Edits to a nanobody modelled against an endonuclease

The target was an endonuclease from Candidatus Roizmanbacteria, possibly a single domain of it.

Target sequence: MHYFYILRCSGNSLYCGQTTSIGRRIKEHNEDPKKSARYTWGRRPVRLVYFEEYKTLSDVLKRELEVKSWTKKKKELLVESWKAGKK

Starting nanobody, numbered sequentially along the chain: QVQLVESGGGLVQPGGSLRLSCAASGFTSNPIYMSWVRQAPGEGFEWVSSIADGGVTNDGDSAKGRFTTSRDDAKNTLYLQMSNLQPEDTGVYYCATPRFGRGGRFRWSWGQGTQVTVSS

The predicted pose of the binder on its target:
């Protein structure tokens, strides 16, 4: 499985990425300076606020590129719509 | 068939503590993300907290400083340790986890809930 994910950074900004393992990747962002991203390392701690599952790398990369092109407001709306599956 | 079963609710006095549990079963692997959500009488749902695979938590305003969310992956169980409970914390507490379907929309699986009542 491939995952698109959004992290909340310590300055209230959002970071988008993709991975095959959400738990490992969050740990890397927070704890491993060699495997983290420059953006997230300086804004630790980061926490997971949204994710999606994809069967193929091609599909998850398409989604990552799409969401990265969005305004922060649009990304925030996506994150908000997902909190605990608004009923 | 996936199931989420909450337990540990009850009646407590203001200032008291409770530990809620959510047992997850029927999943092919441990859920990547699990949440606590509550509903007070006559109100909408309020997100309380979430925990991801790897143990990183995300707390709502009501949880900060009073509630601790944890998970035991060996038991496939989510916990909510609540302290300094107040009457406004009264409500039904649910655990929920996302399930992925076709078409890109997530569906949330919900437990039946456990009642928490804070009253003198």
């Amino acid at each position: 499985m491939h995952y698109f994910y959004i992290l909340r950074c310590s300055g209230n900004s959002l970071y988008c990425g993709q991975t095959t393992s959400i738990g490992r990747r969050i740990k890397e962002h927070n704890e491993d300076p060699k495997k983290s991203a420059r953006y997230t390392w300086g804004r630790r701690p980061v926490r997971l606020v949204y994710f999606e599952e994809y069967k193929t790398l091609s599909d998850v990369l398409k989604r990552e590129l799409e969401v990265k092109s969005w305004t922060k407001k649009k990304k925030e709306l996506l994150v908000e719509s997902w909190k605990a599956g608004k009923k | 068939q996936v199931q989420l079963v909450e337990s540990g609710g009850g009646l407590v006095q203001p200032g008291g503590s409770l530990r809620l549990s959510c047992a997850a079963s029927g999943f092919t692997s441990n859920p990547i993300y699990m949440s606590w959500v509550r509903q007070a009488p006559g109100e909408g749902f309020e997100w309380v907290s979430s925990i991801a695979d790897g143990g990183v938590t995300n707390d709502g305003d009501s949880a900060k400083g009073r509630f601790t969310t944890s998970r035991d992956d060996a038991k496939n169980t989510l916990y909510l340790q609540m302290s300094n409970l107040q009457p406004e914390d009264t409500g039904v507490y649910y655990c929920a986890t996302p399930r992925f379907g076709r078409g890109g929309r997530f569906r949330w699986s919900w437990g039946q809930g456990t009642q928490v009542t804070v009253s003198s």

All structures, and all verdicts on whether an edit strengthened, weakened or maintained binding, came from computation rather than experiment.

1. The first step, W108L in CDR3, was predicted to be damaging. The tryptophan had rested against target W82, A84 and G85, whereas the leucine variant could not be placed reliably on the target. Leucine is hydrophobic too, but probably could not cover the same area as a broad indole ring. The starting design remained the running best.

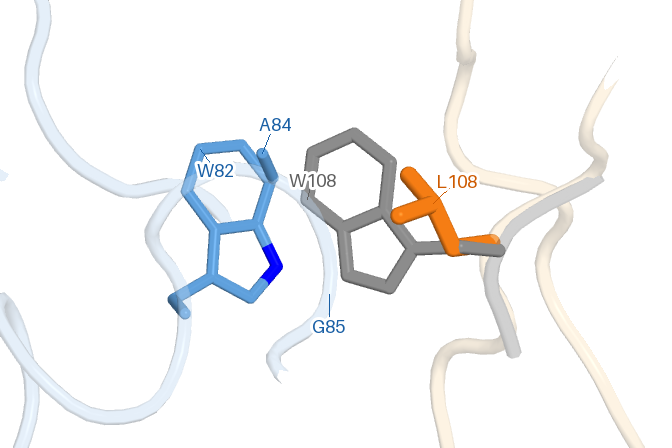
W108L is overlaid on the earlier pose near target W82, A84 and G85, with the old side chain gray, the new one orange and target residues blue. Dashes in these pictures mark polar contacts in a single prediction; some don't hold up in repeat predictions, and the text doesn't count them.

2. P98T, also in CDR3, ranked worse and was dropped. Proline had lain against the aromatic target residues F51 and W82, and with threonine the binding mode became uncertain. The edit added a hydroxyl at a nonpolar contact and freed the backbone, either of which might have been costly.

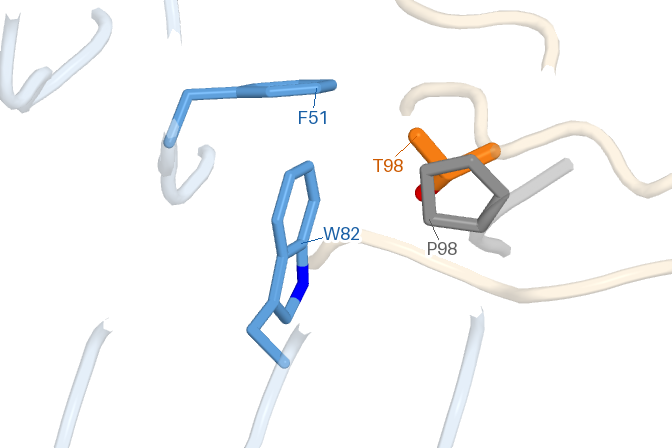
P98T is overlaid on the earlier pose beside target F51 and W82.

3. With N58A/F106Y, predicted binding was reduced. In CDR2, N58 had touched and hydrogen-bonded to target R47, while in CDR3, F106 had packed against target Y50 and W82. Alanine cannot make that side-chain bond, but with two edits and no dependable pose, neither could be singled out. Both were discarded.

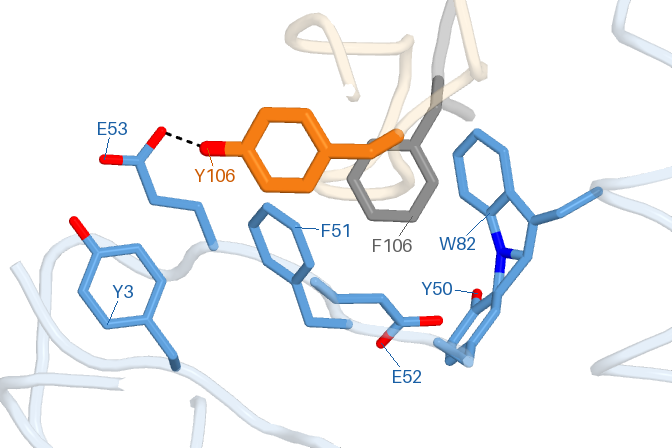
F106Y is shown with target Y50, F51, W82 and nearby residues.

4. G54F in CDR2 was computed to be favorable and became the running best. Glycine had only grazed target G23. Phenylalanine packed against G23 and R24 on that helix, and a hydrogen bond involving backbone formed with target K27. Binder D53 gained a hydrogen bond to target S21, and binder V56 moved from target R47 to G23 and K27. Meanwhile, binder A52 lost contact with target L48, and N58 lost its hydrogen bond to R47. Fuller coverage of the helix apparently outweighed these losses on the strand.

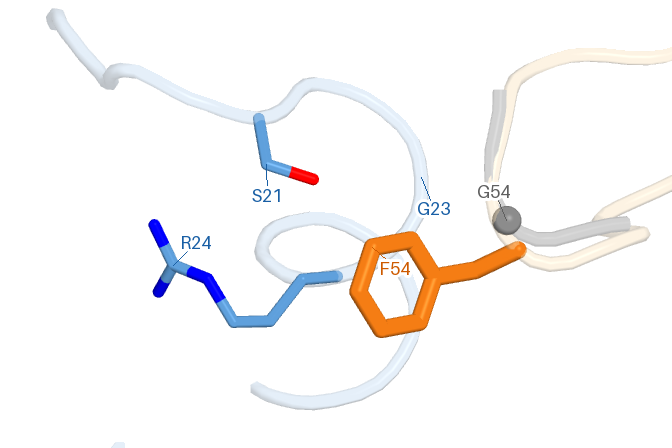
G54F is shown near target S21, G23 and R24, with the old binder overlaid on the new pose.

5. The CDR3 pair P98A/G104S ranked far worse and was rejected. In the running best, P98 touched target F51, and G104 only brushed target E52 and E53. The variant had no trustworthy pose. Loss of the proline ring would fit step 2, although the loop might also have needed glycine's flexibility.

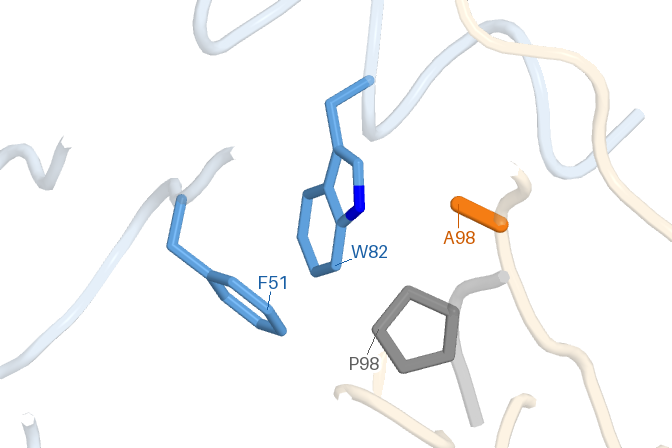
P98A is shown beside target F51 and W82.

6. Y33E in CDR1 was predicted to be severely damaging and was not kept. Tyrosine had spanned target L48, F51 and W82, and glutamate left the complex without a well-defined arrangement. Exchanging a ring for a carboxylate on this hydrophobic patch probably sacrificed packing and placed a charge where water could not easily reach it.

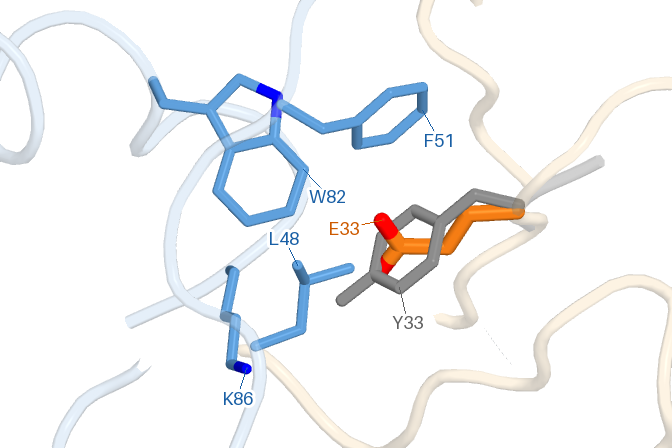
Y33E is overlaid on the earlier pose with target L48, F51, W82 and K86.

7. I32P/F54G was far inferior by the score, so the running best stood. I32 in CDR1 had contacted target Y3, I22 and F51, and F54 had covered target G23 and R24. No reliable placement emerged for the variant. Restoring glycine undid step 4, and proline may have distorted CDR1 as well, but their separate costs were unknown.

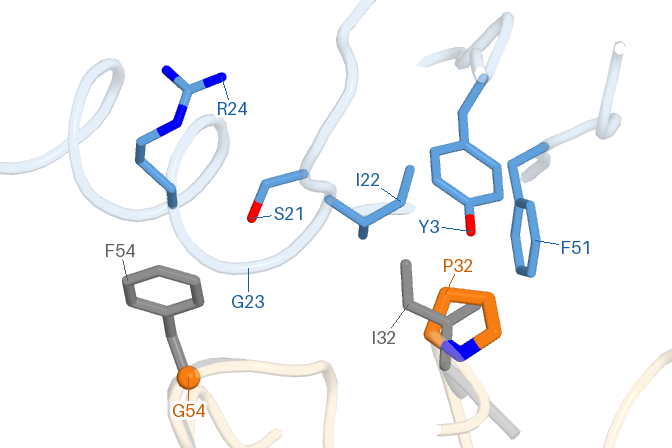
I32P and F54G are shown with target Y3, I22, G23, R24 and F51.

8. P98W greatly reduced predicted binding and was set aside. The proline's contact with target F51 gave way to an unresolved binding mode, even though tryptophan offered much more nonpolar surface. Together with the threonine result, this suggested that the position depended on proline's compact shape or its hold on the backbone.

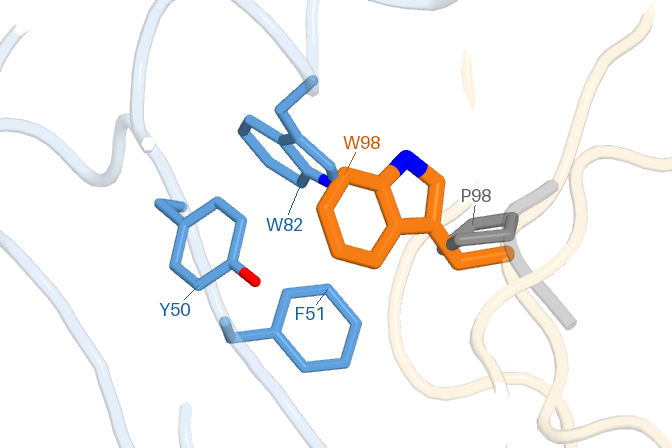
P98W is overlaid on the earlier pose near target Y50, F51 and W82.

9. F100I/G103E in CDR3 was computed to be strongly unfavorable. F100 had lain along target F51, E52 and E53, while G103 had made marginal contact with target Y54. The variant could not be positioned with confidence and was dropped. Losing the flat ring, or bringing a negative charge close to the target's glutamates, could each have been responsible.

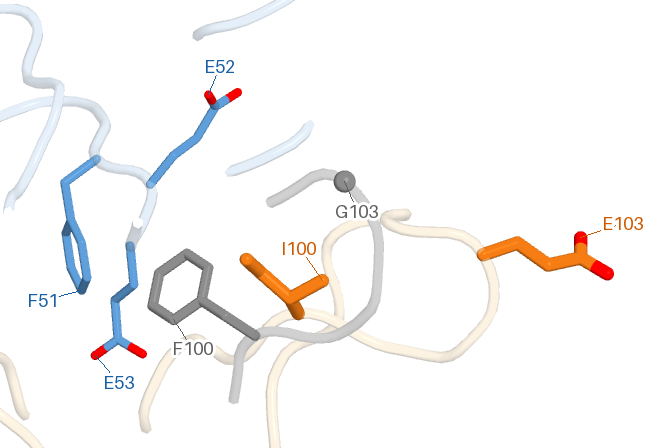
F100I and G103E are shown with target F51, E52 and E53.

10. S35N in CDR1 ranked much worse and was not carried forward. Serine had no persistent contact with the target, yet the asparagine variant lacked a dependable pose. The contacts did not explain this result, though the larger side chain may have crowded the binder's own residues.

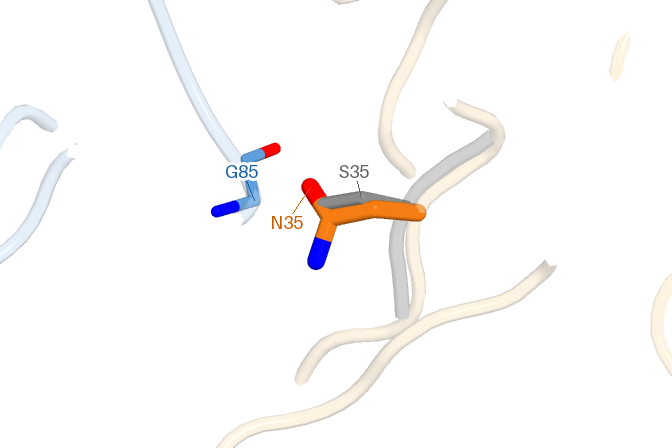
S35N is overlaid on the earlier pose near target G85.

11. With W108T, predicted binding fell sharply, and tryptophan was retained. Its ring had covered target W82 and A84 in the running best, whereas the threonine variant had no clear placement. As with leucine, a smaller side chain probably left this surface poorly covered.

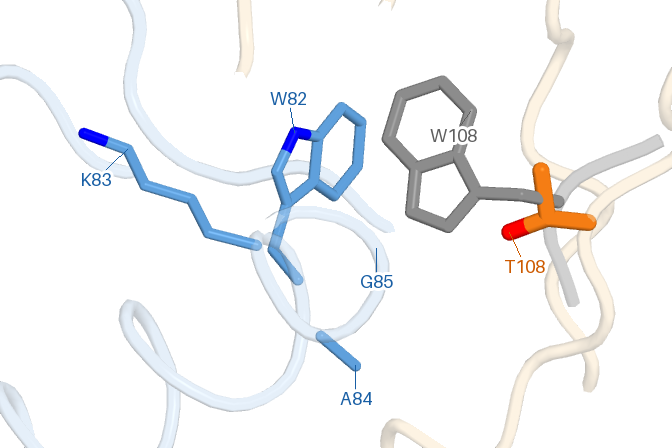
W108T is shown with target W82, K83, A84 and G85.

12. I32V was predicted to be tolerated, ranking about level with the running best, which stayed in place. Isoleucine had reached target Y3, I22 and F51, while valine, one carbon shorter, kept only I22. A branched hydrophobic side chain against I22 therefore seemed sufficient here.

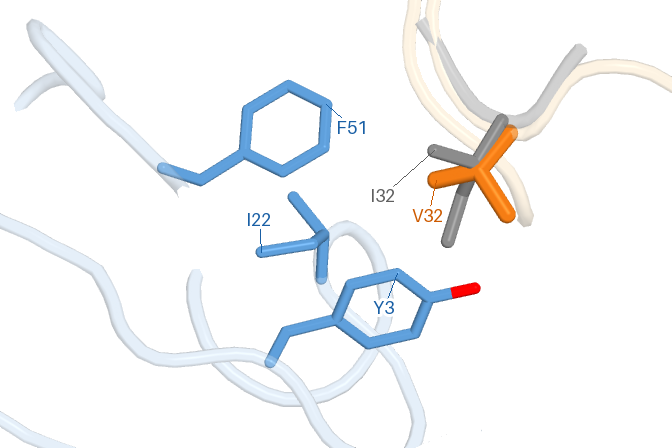
I32V is shown with target Y3, I22 and F51.

13. W108I was far inferior by the score and was discarded. In place of tryptophan's packing on target W82 and A84, isoleucine gave no credible pose. Leucine, threonine and isoleucine had now all ranked below tryptophan, implying that the site needed a large or aromatic side chain and that hydrophobicity alone was not enough.

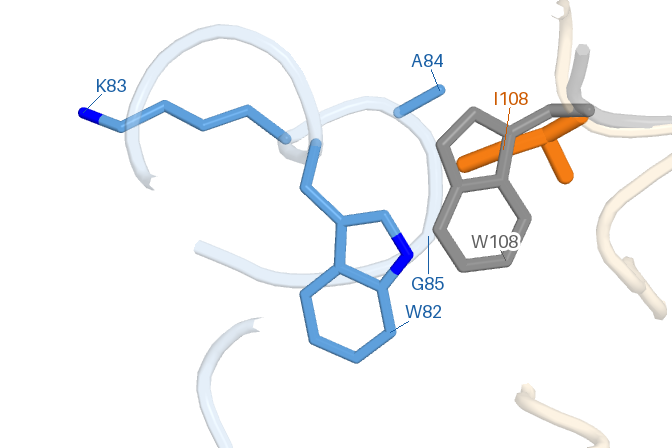
W108I is overlaid on the earlier pose beside target W82, K83, A84 and G85.

14. S35G/F106N was predicted to be highly damaging, and neither edit was kept. S35 had no lasting target contact, but F106 had packed against target Y50 and W82. The variant's pose was uncertain. Replacing the ring with a small amide plausibly weakened this aromatic cluster, although step 10 had shown that position 35 could matter too.

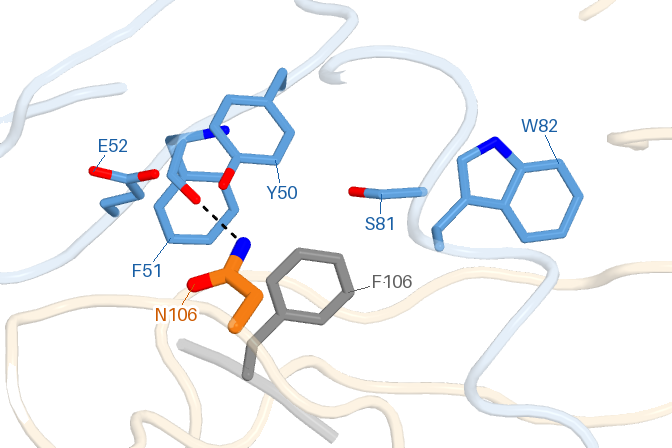
F106N is shown with target Y50, S81, W82 and nearby residues.

15. N58Q/F106Y greatly improved predicted binding and became the running best. N58 had touched only target R47, whereas the longer glutamine also reached target L48 and hydrogen-bonded to its backbone. Y106 kept the ring contacts with target Y50 and W82, and added hydrogen bonds to S81 and to the backbone of S81 and W82. Binder A52 gained packing on target I22, and binder D53 bonded to that residue's backbone, while F54 lost contact with target G23 and V56 with target K27. Both edits plausibly helped by supplying polar groups within reach of the target's backbone, but neither was tested alone. F106Y had also appeared in the lower-ranking pair of step 3, so its value may have depended on the residue at 58, on F54, or on both.

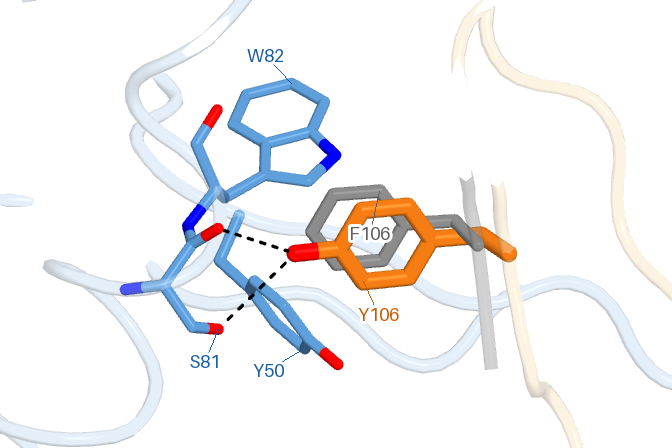
F106Y is shown with target Y50, S81 and W82.

16. A52M in CDR2 was predicted to be advantageous and was adopted into the running best. Alanine had touched only target I22, while methionine extended to G23 and L48 as well. Binder W108 also picked up contact with target K83. The flexible, nonpolar chain probably filled space between the target's helix and strand that alanine had left open.

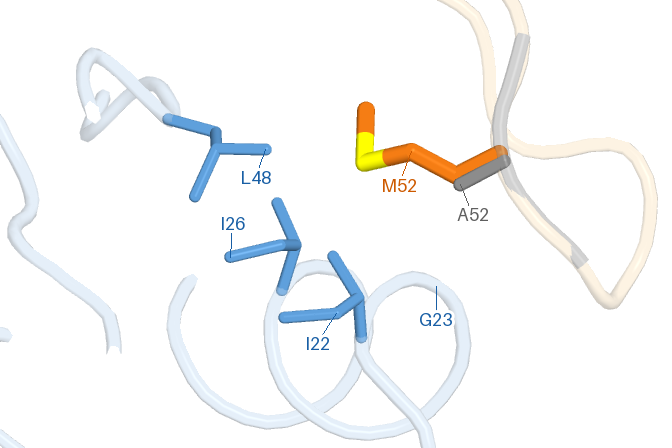
A52M is shown with target I22, G23, I26 and L48.

17. N30S in CDR1 left predicted binding essentially unchanged and was not adopted. Neither asparagine nor serine touched the target consistently, which fitted the neutral result. Elsewhere, binder W108 exchanged its contact with target K83 for one with G85.

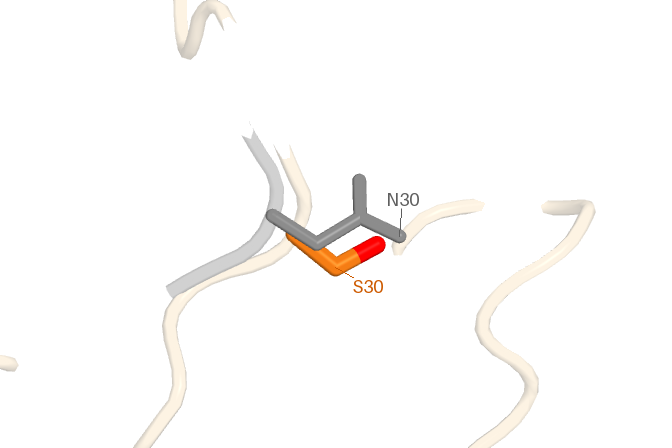
N30S is shown with no target residue close enough to be drawn.

The best design overall came from step 16. It carried A52M/G54F/N58Q/F106Y, ranked far better than the starting design and had a confidently predicted interface.

Final sequence: QVQLVESGGGLVQPGGSLRLSCAASGFTSNPIYMSWVRQAPGEGFEWVSSIMDFGVTQDGDSAKGRFTTSRDDAKNTLYLQMSNLQPEDTGVYYCATPRFGRGGRYRWSWGQGTQVTVSS

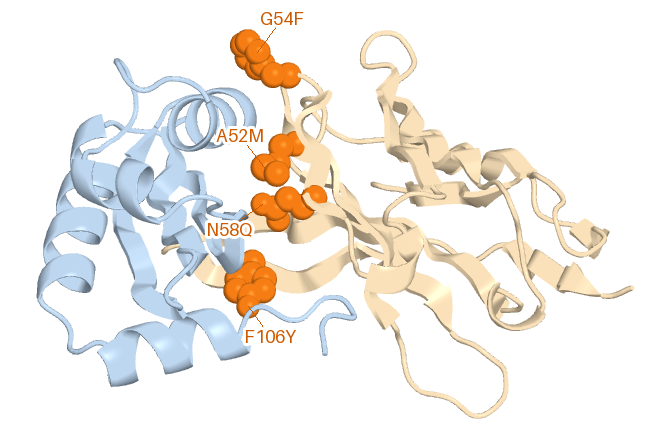
The final complex is shown with the target pale blue, the binder pale orange and the side chains that differ from the start as orange spheres.

For this target, the predictions favored broad coverage of the hydrophobic surface around L48, F51 and W82. On the binder, this meant an aromatic ring at Y33, the compact and rigid P98, and the large indole of W108 against target W82 to A84. F100 also lay on this surface, though it was only changed in a pair. Position 32 accepted either isoleucine or valine against target I22. Along the target's helix, the predictions preferred bulk from CDR2, with M52 linking target I22 and G23 to L48, and F54 resting on target R24.

Around this packing, the favored polar groups were those that reached the target's backbone: binder D53 at I22 and G23, Q58 at L48, and Y106 at S81 and W82, the last two supported only in combination. The computed results argued against a negative charge at 33, smaller nonaromatic residues at 108, replacing P98, and enlarging S35 to asparagine despite its lack of steady target contact.